Q: What are the target and the starting design, and how do they sit together?

A: The target is an LRAT domain-containing protein from Shewanella: MNNNLKPGSLLFRSKGIVEHVGVYLGGDRVIHSSPETGVKVVLIKEFCKGKAIKVQNVEDLDVETLSTRIETIFAGSTEYCLTSRNCQHIANYLIHGTPVSPQLRWALLGGVLGSLFATYRGSNSMLYLAGGALLGCLVYSGSLKYDLLLNENEIGSAIL

The starting design is a 63-residue minibinder: ELEMLKDMPPGQKGFARFAMFHIKDALDNGNEDGARMLARLFAWTFDESPEFVDELLDYLRAQ

This is the structural model for those sequences.
């Protein structure tokens, strides 16, 4: 069984009720977008913040395509934006070529459905909107399937 | 059953059916604009084309 990380793998770290995602570049490097810095290449230890990481391997992504997409990102705006350049937008762009945040989409649908349900029940729409958005995030996060789980002490051997 | 639902994870499938319940309810109450707006959000969330909106509404009307 091969526990080695491959360039292009998606790395997930828990961040409260949501998952923070980055893309493994090889060696000890990960590219991600964070609220503090926007898009940046960091050490995998910095990405992990002492927590376990969950891995999705990505098939059929060549290094040249990944490199070109990274260049395109750094040629444009790298500032963090929740609605256009959050961690998922950047990771999905690098892997699939489209800057999409499924978590944001599920949160928005959840919020709208929560508000409609509150109206249906004659209850407080704003409270149900917030609860629906959280539920949408959790449904998305709970549906993610991971190929590998690496504890902090396993990372050194996986990055070879 | 709609093709997009067949391969969904159970949690996502349940959420999608909840959304479709509200779209259908809007159609049954004659709220065509509300149904269409929600169907557009549904299509966008699941990364479906704008053309899927009419397909979804027609499917739900037949239910």
């Amino acid at each position: 069984m091969n526990n080695n990380l491959k360039p292009g793998s998606l790395l997930f770290r828990s961040k409260g009720i949501v998952e923070h995602v980055g893309v493994y570049l090889g060696g000890d490097r990960v590219i991600h977008s964070s609220p503090e810095t926007g898009v940046k290449v960091v050490l995998i230890k910095e990405f992990c913040k002492g927590k376990a990481i969950k891995v999705q391997n990505v098939e059929d992504l060549d290094v040249e395509t990944l490199s070109t997409r990274i260049e395109t990102i750094f040629a444009g705006s790298t500032e963090y934006c929740l609605t256009s350049r959050n961690c998922q937008h950047i990771a999905n762009y690098l892997i699939h070529g489209t800057p999409v945040s499924p978590q944001l989409r599920w949160a928005l649908l959840g919020g709208v459905l929560g508000s409609l349900f509150a109206t249906y029940r004659g209850s407080n729409s704003m409270l149900y909107l917030a609860g629906g958005a959280l539920l949408g995030c959790l449904v998305y996060s709970g549906s993610l399937k991971y190929d590998l789980l690496l504890n902090e002490n396993e990372i050194g051997s996986a990055i070879l | 059953e709609l093709e997009m639902l067949k391969d969904m994870p159970p949690g996502q499938k349940g959420f999608a059916r909840f959304a479709m319940f509200h779209i259908k309810d809007a159609l049954d109450n004659g709220n065509e604009d509300g149904a269409r707006m929600l169907a557009r959000l549904f299509a966008w969330t699941f990364d479906e084309s704008p053309e899927f909106v009419d397909e979804l509404l027609d499917y739900l009307r037949a239910q």

All structures and effects on binding here are computed predictions, not measurements. The binder lays two helices against a largely hydrophobic, helical patch of the target. Its first helix contributes Q12, F15, F18, A19 and H22, and its second L38, L41, W44, T45 and F46. Just beyond, binder D47 forms a salt bridge with target R105.

Q: Is T45K predicted to be positive, negative or null for affinity?

A: Strongly negative, most likely. Binder T45 nestles against target R105, W106 and L109, and with lysine no reliable bound arrangement emerges. A long, positive side chain may fit poorly there, especially beside an arginine.

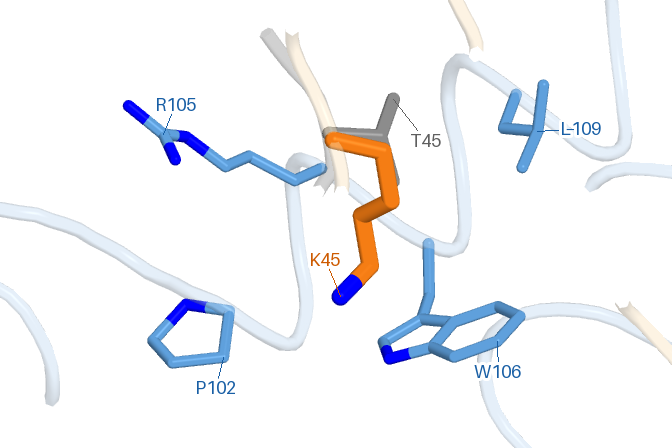
T45K is shown with target P102, R105, W106 and L109; in the close-ups, old side chains are gray, new ones orange and target residues blue. Only one of the repeated predictions is pictured each time, with dashes for its possible hydrogen bonds; only those that persist from model to model count as bonds in the text.

Q: How is Q12W expected to change binding?

A: It should erode binding badly. Binder Q12 lies against target W106 and S143, while the variant has no dependable placement. Tryptophan's double ring may need more room than is available.

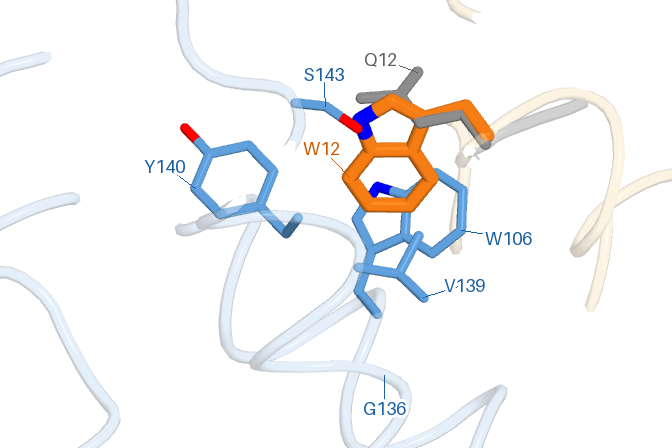
Q12W, laid onto the earlier design's pose, is shown with target W106, V139 and S143.

Q: Does F15Y/H22L/T45W raise predicted binding?

A: It doesn't; it lowers it sharply. Binder F15 sits centrally among target W106, L109, G110, L113, L135, G136 and V139, H22 meets L113 and L116, and T45 adjoins R105. The variant's position is uncertain, and no single replacement can be blamed from this candidate.

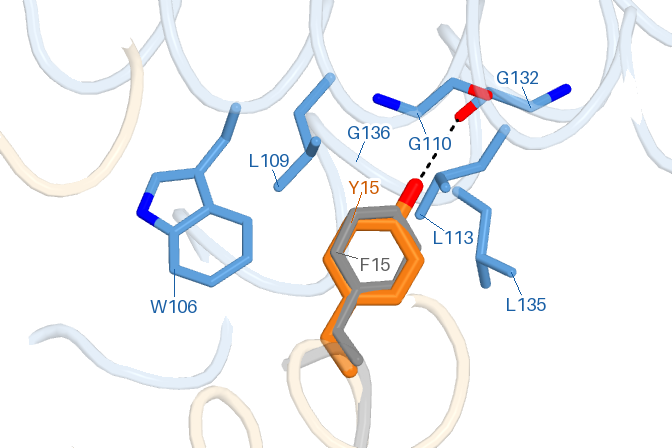
F15Y is shown with target W106, L109, G110 and L113.

Q: Does Q12L weaken or strengthen the modelled association?

A: It weakens it greatly, leaving no convincing complex. Leucine could in principle suit target W106, so glutamine's old contacts don't explain this.

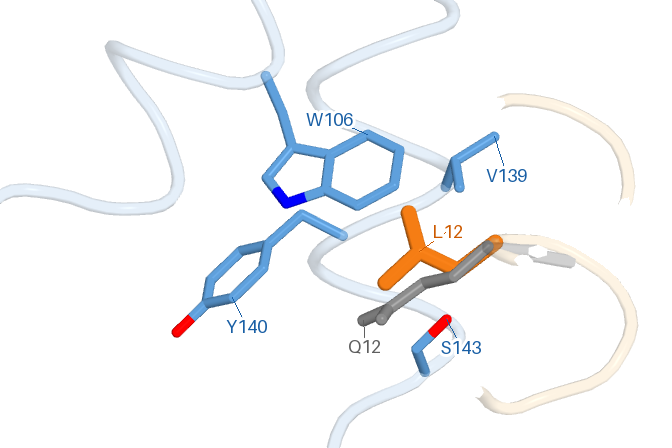
Q12L, laid onto the earlier design's pose, is shown with target W106, Y140 and S143.

Q: Might the L38Y variant be expected to bind more poorly?

A: Yes, poorer binding is expected. Binder L38, on the second helix, rests on target L113 and L116, whereas the variant cannot be placed with confidence. A rigid, polar-tipped ring may nest less well against those leucines.

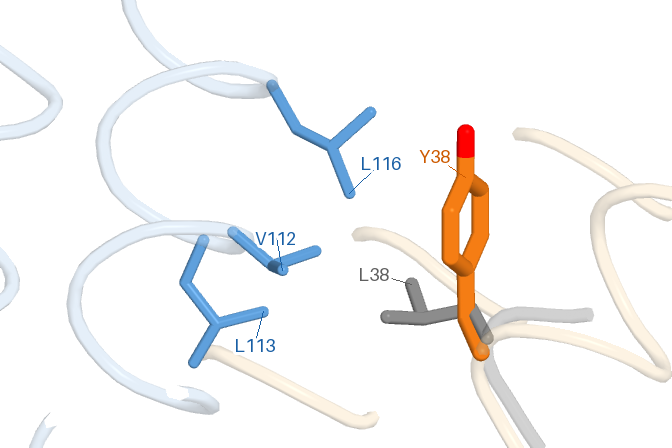
L38Y is shown with target V112, L113 and L116.

Q: How does A19Q/L41Y/F46Q rate for predicted affinity?

A: Heavily negative, with no trustworthy pose. Binder A19 touches target L113, L41 meets L109 and V112, and F46 leans on W106. Each replacement brings a polar group to a hydrophobic contact, though their effects can't be separated.

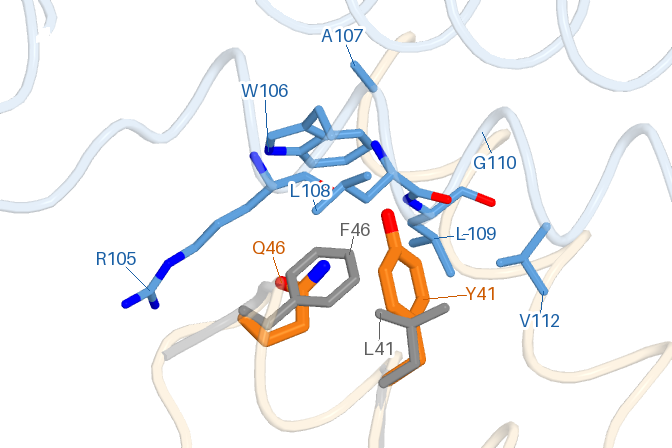
L41Y and F46Q, laid onto the earlier design's pose, are shown with target W106, L109 and V112.

Q: What should T45F do to binding?

A: It is predicted to erode it severely, and the docking becomes uncertain. Phenylalanine is uncharged, so bulk beside target R105, W106 and L109 looks like the problem it shares with lysine.

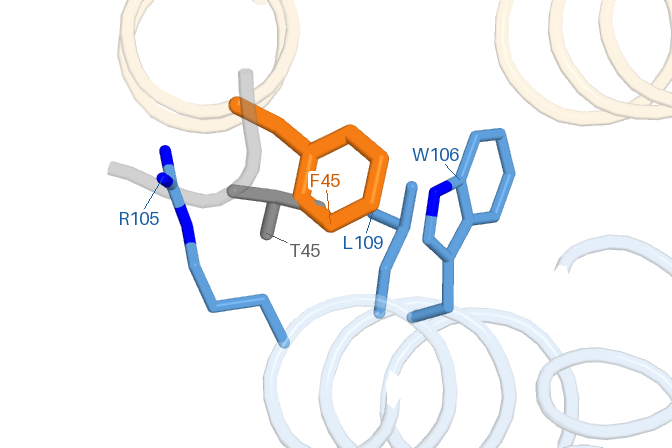
T45F is shown with target R105, W106 and L109.

Q: Is G11W predicted to raise binding?

A: No, to lower it greatly. Binder G11, in the first helix, only grazes target V139, and the variant finds no clear seat. The gap may be too narrow for tryptophan.

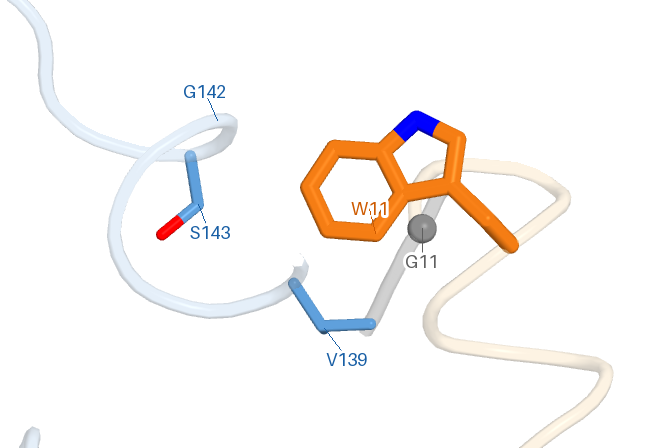
G11W is shown with target V139, G142 and S143.

Q: Would T45W weaken or strengthen the predicted association?

A: Weaken it considerably, again without a credible pose. Another large side chain replacing threonine supports the idea of a cramped spot by target W106. It could also account for the earlier triple containing T45W.

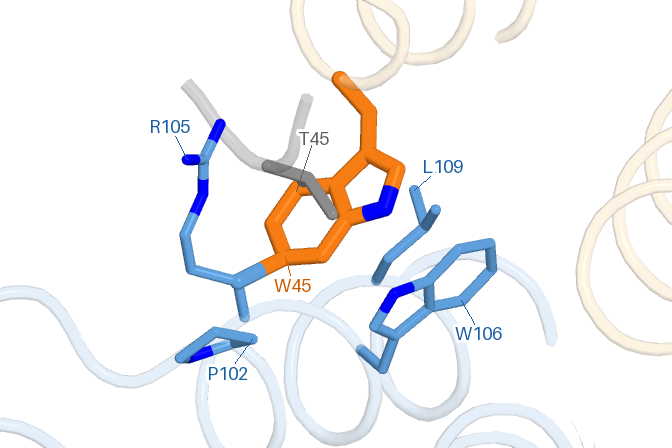
T45W is shown with target P102, R105, W106 and L109.

Q: Is poorer binding expected from Q12E/L38Y/D47Q?

A: Yes, far poorer binding is predicted, with the arrangement unresolved. The candidate puts a charge near target W106, repeats L38Y and removes the binder's charged partner for target R105. Any of these may contribute, so the starting sequence remains the working design.

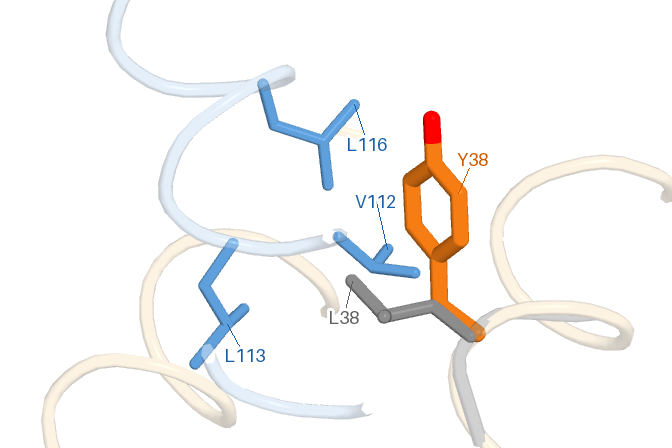
L38Y, laid onto the earlier design's pose, is shown with target V112, L113 and L116.

Q: Is F15Y alone positive, negative or null for predicted affinity?

A: Positive, most likely. The ring keeps its contacts with target W106, L109, G110, G136 and V139, gives up L113 and L135, and gains hydrogen bonds to the backbone of W106 and G110. Glycines leave a helix's backbone accessible, which probably lets the hydroxyl find partners amid hydrophobic surroundings. F15Y enters the working design; a useful replacement can evidently hide within an unfavorable combination.

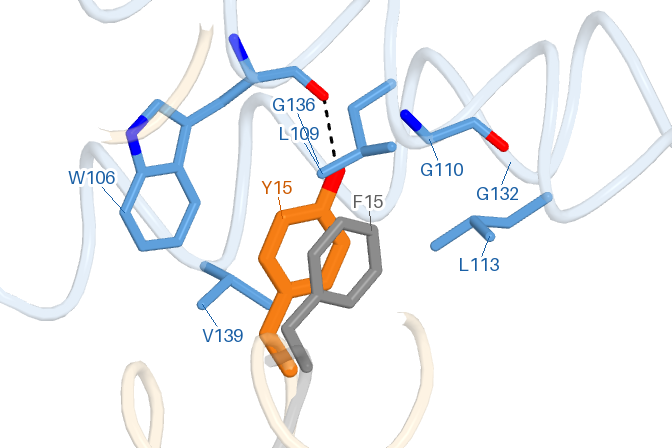
F15Y is shown with target W106, G110, G136 and V139.

Q: How does A19Y change modelled binding?

A: It erodes it sharply. Binder A19 sits close to target L113, and the variant yields no well-defined complex. Tyrosine may hold the helices apart where a methyl group fits.

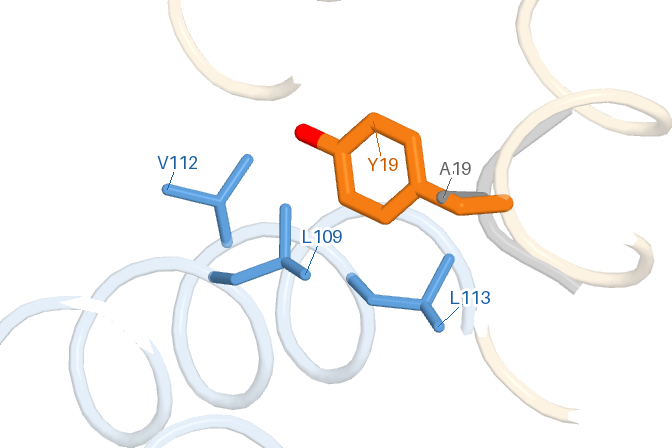
A19Y is shown with target L109, V112 and L113.

Q: Should Y15A raise binding?

A: No; predicted binding falls steeply, and the pose is no longer dependable. Alanine can neither hydrogen-bond through its side chain to target W106 and G110 nor fill the space toward G136 and V139, suggesting the ring is an anchor.

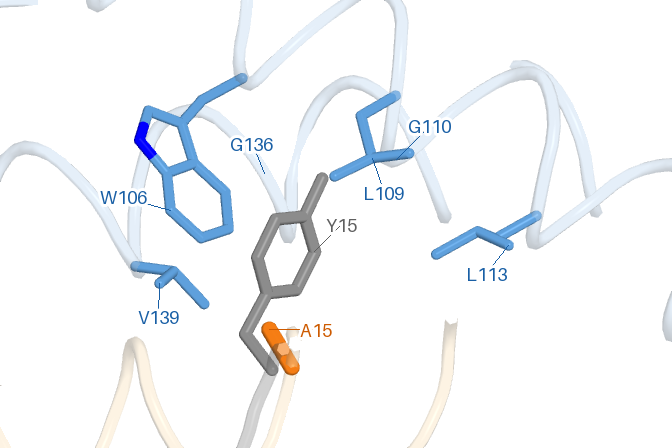
Y15A is shown with target W106, G110, G136 and V139.

Q: Does H22A weaken or strengthen the computed association?

A: It weakens it. In the working design, binder H22 contacts target L113, L116 and F117, while alanine merely brushes L113. Leaving that surface uncovered is the likely cost.

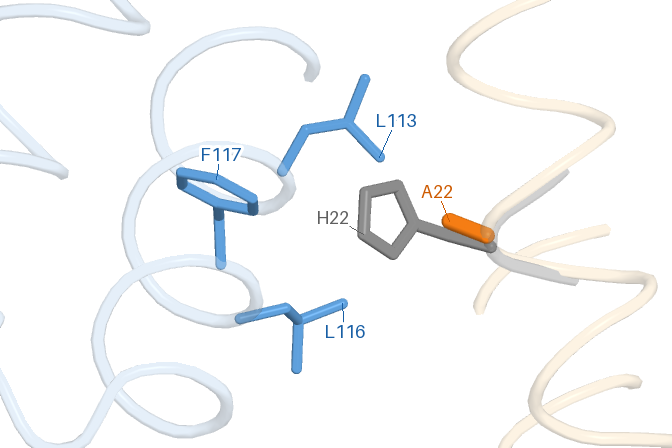
H22A is shown with target L113, L116 and F117.

Q: Might L38S be expected to bind more poorly?

A: Yes, much poorer binding is expected. Binder L38 now rests on target L116, and with serine the placement is doubtful. Together with L38Y, this suggests a preference for a medium-sized, nonpolar side chain.

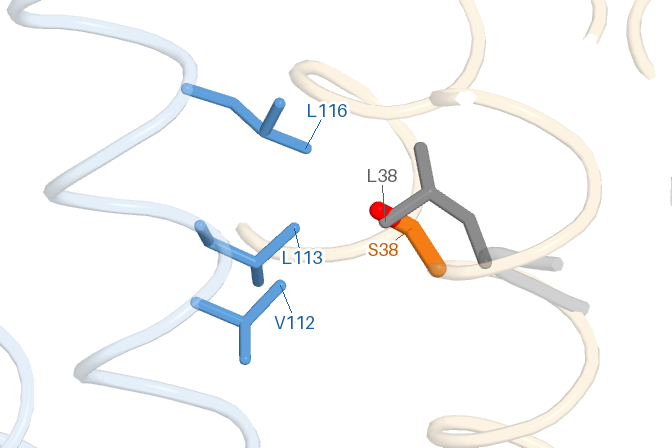
L38S is shown with target V112, L113 and L116.

Q: How does F18W rate for predicted affinity?

A: Positive. In the working design, binder F18 meets only target L113; tryptophan also reaches G114, F117 and L135. Its broader ring plausibly fills the hollow over the glycine. F18W joins F15Y in the working design.

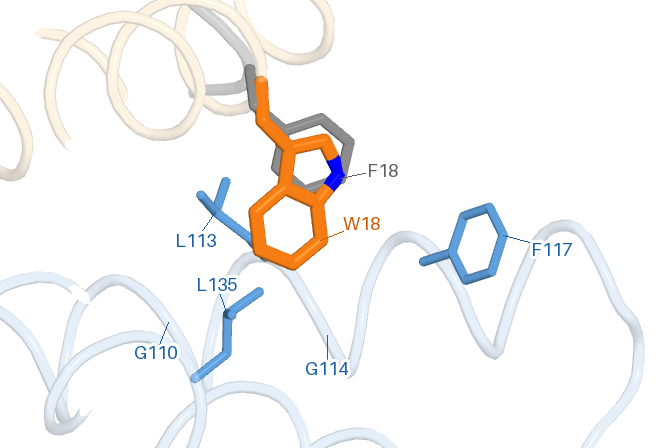
F18W is shown with target L113, G114, F117 and L135.

Q: How is G11A/Q12V/H22F expected to change binding?

A: It should boost it. Binder A11 still just skims target V139, and V12 keeps glutamine's partners, W106 and S143. F22 retains target L116 and F117 but trades L113 for Y120, while binder F46 gains contact with target L109. The added aromatic packing may help, though no replacement can be credited individually. All three are carried forward.

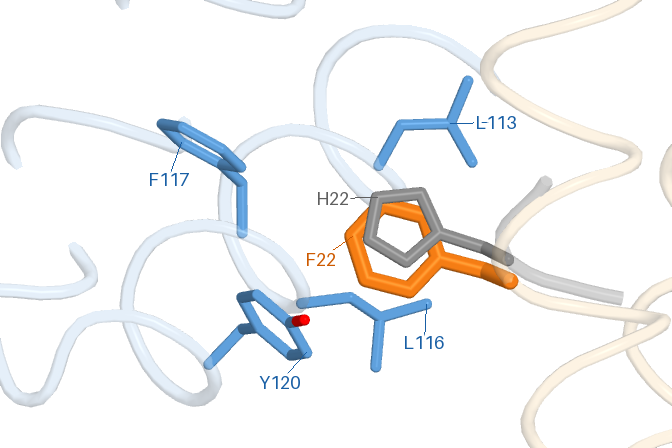
H22F is shown with target L116, F117 and Y120.

Q: Does V12Q/F22L/F46M raise predicted binding?

A: It doesn't; it lowers it greatly, and the pose becomes unreliable. Glutamine returns beside target W106 and S143, and two binder rings disappear, one against target L116, F117 and Y120, the other against W106 and L109. Losing them may matter, but the causes are entangled.

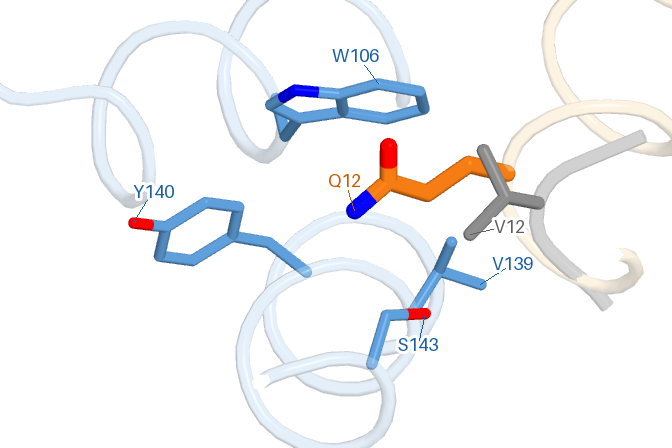
V12Q is shown with target W106, V139 and S143.

Q: Which design comes out best overall?

A: The one carrying G11A/Q12V/F15Y/F18W/H22F, which has a confidently modelled interface and is predicted to bind far better than the start: ELEMLKDMPPAVKGYARWAMFFIKDALDNGNEDGARMLARLFAWTFDESPEFVDELLDYLRAQ

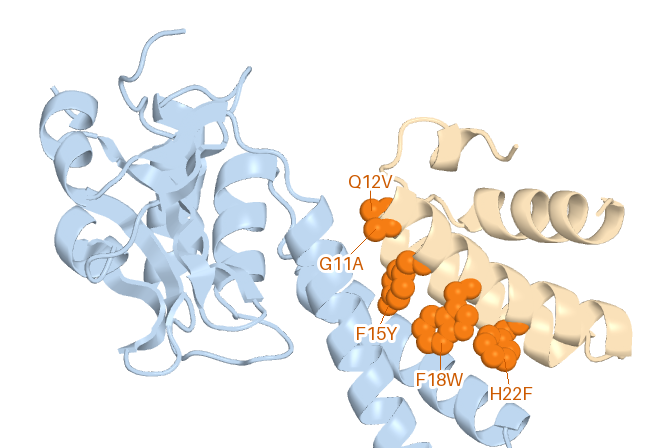
The final complex shows the target in pale blue and the binder in pale orange, with side chains that differ from the start as orange spheres.

Q: What does this target want from a binder?

A: The predictions favor aromatic rings along the binder's first helix: Y15 hydrogen-bonding to the backbone of target W106 and G110, W18 spanning L113, G114, F117 and L135, and F22 against L116, F117 and Y120. Binder F21 also meets target Y120. Compact residues suit binder positions 11, 19 and 45, and valine works at 12, at least alongside A11 and F22.

On the second helix, the favored design keeps L38, L41 and F46 on hydrophobic target surface, while W44 makes a backbone hydrogen bond to target R105 and the neighboring D47 supplies a salt bridge. Of these, only L38 is varied alone.

The predictions argue against bulk at binder positions 11, 19 and 45, tryptophan or leucine at 12, alanine at 15 or 22, and serine or tyrosine at 38.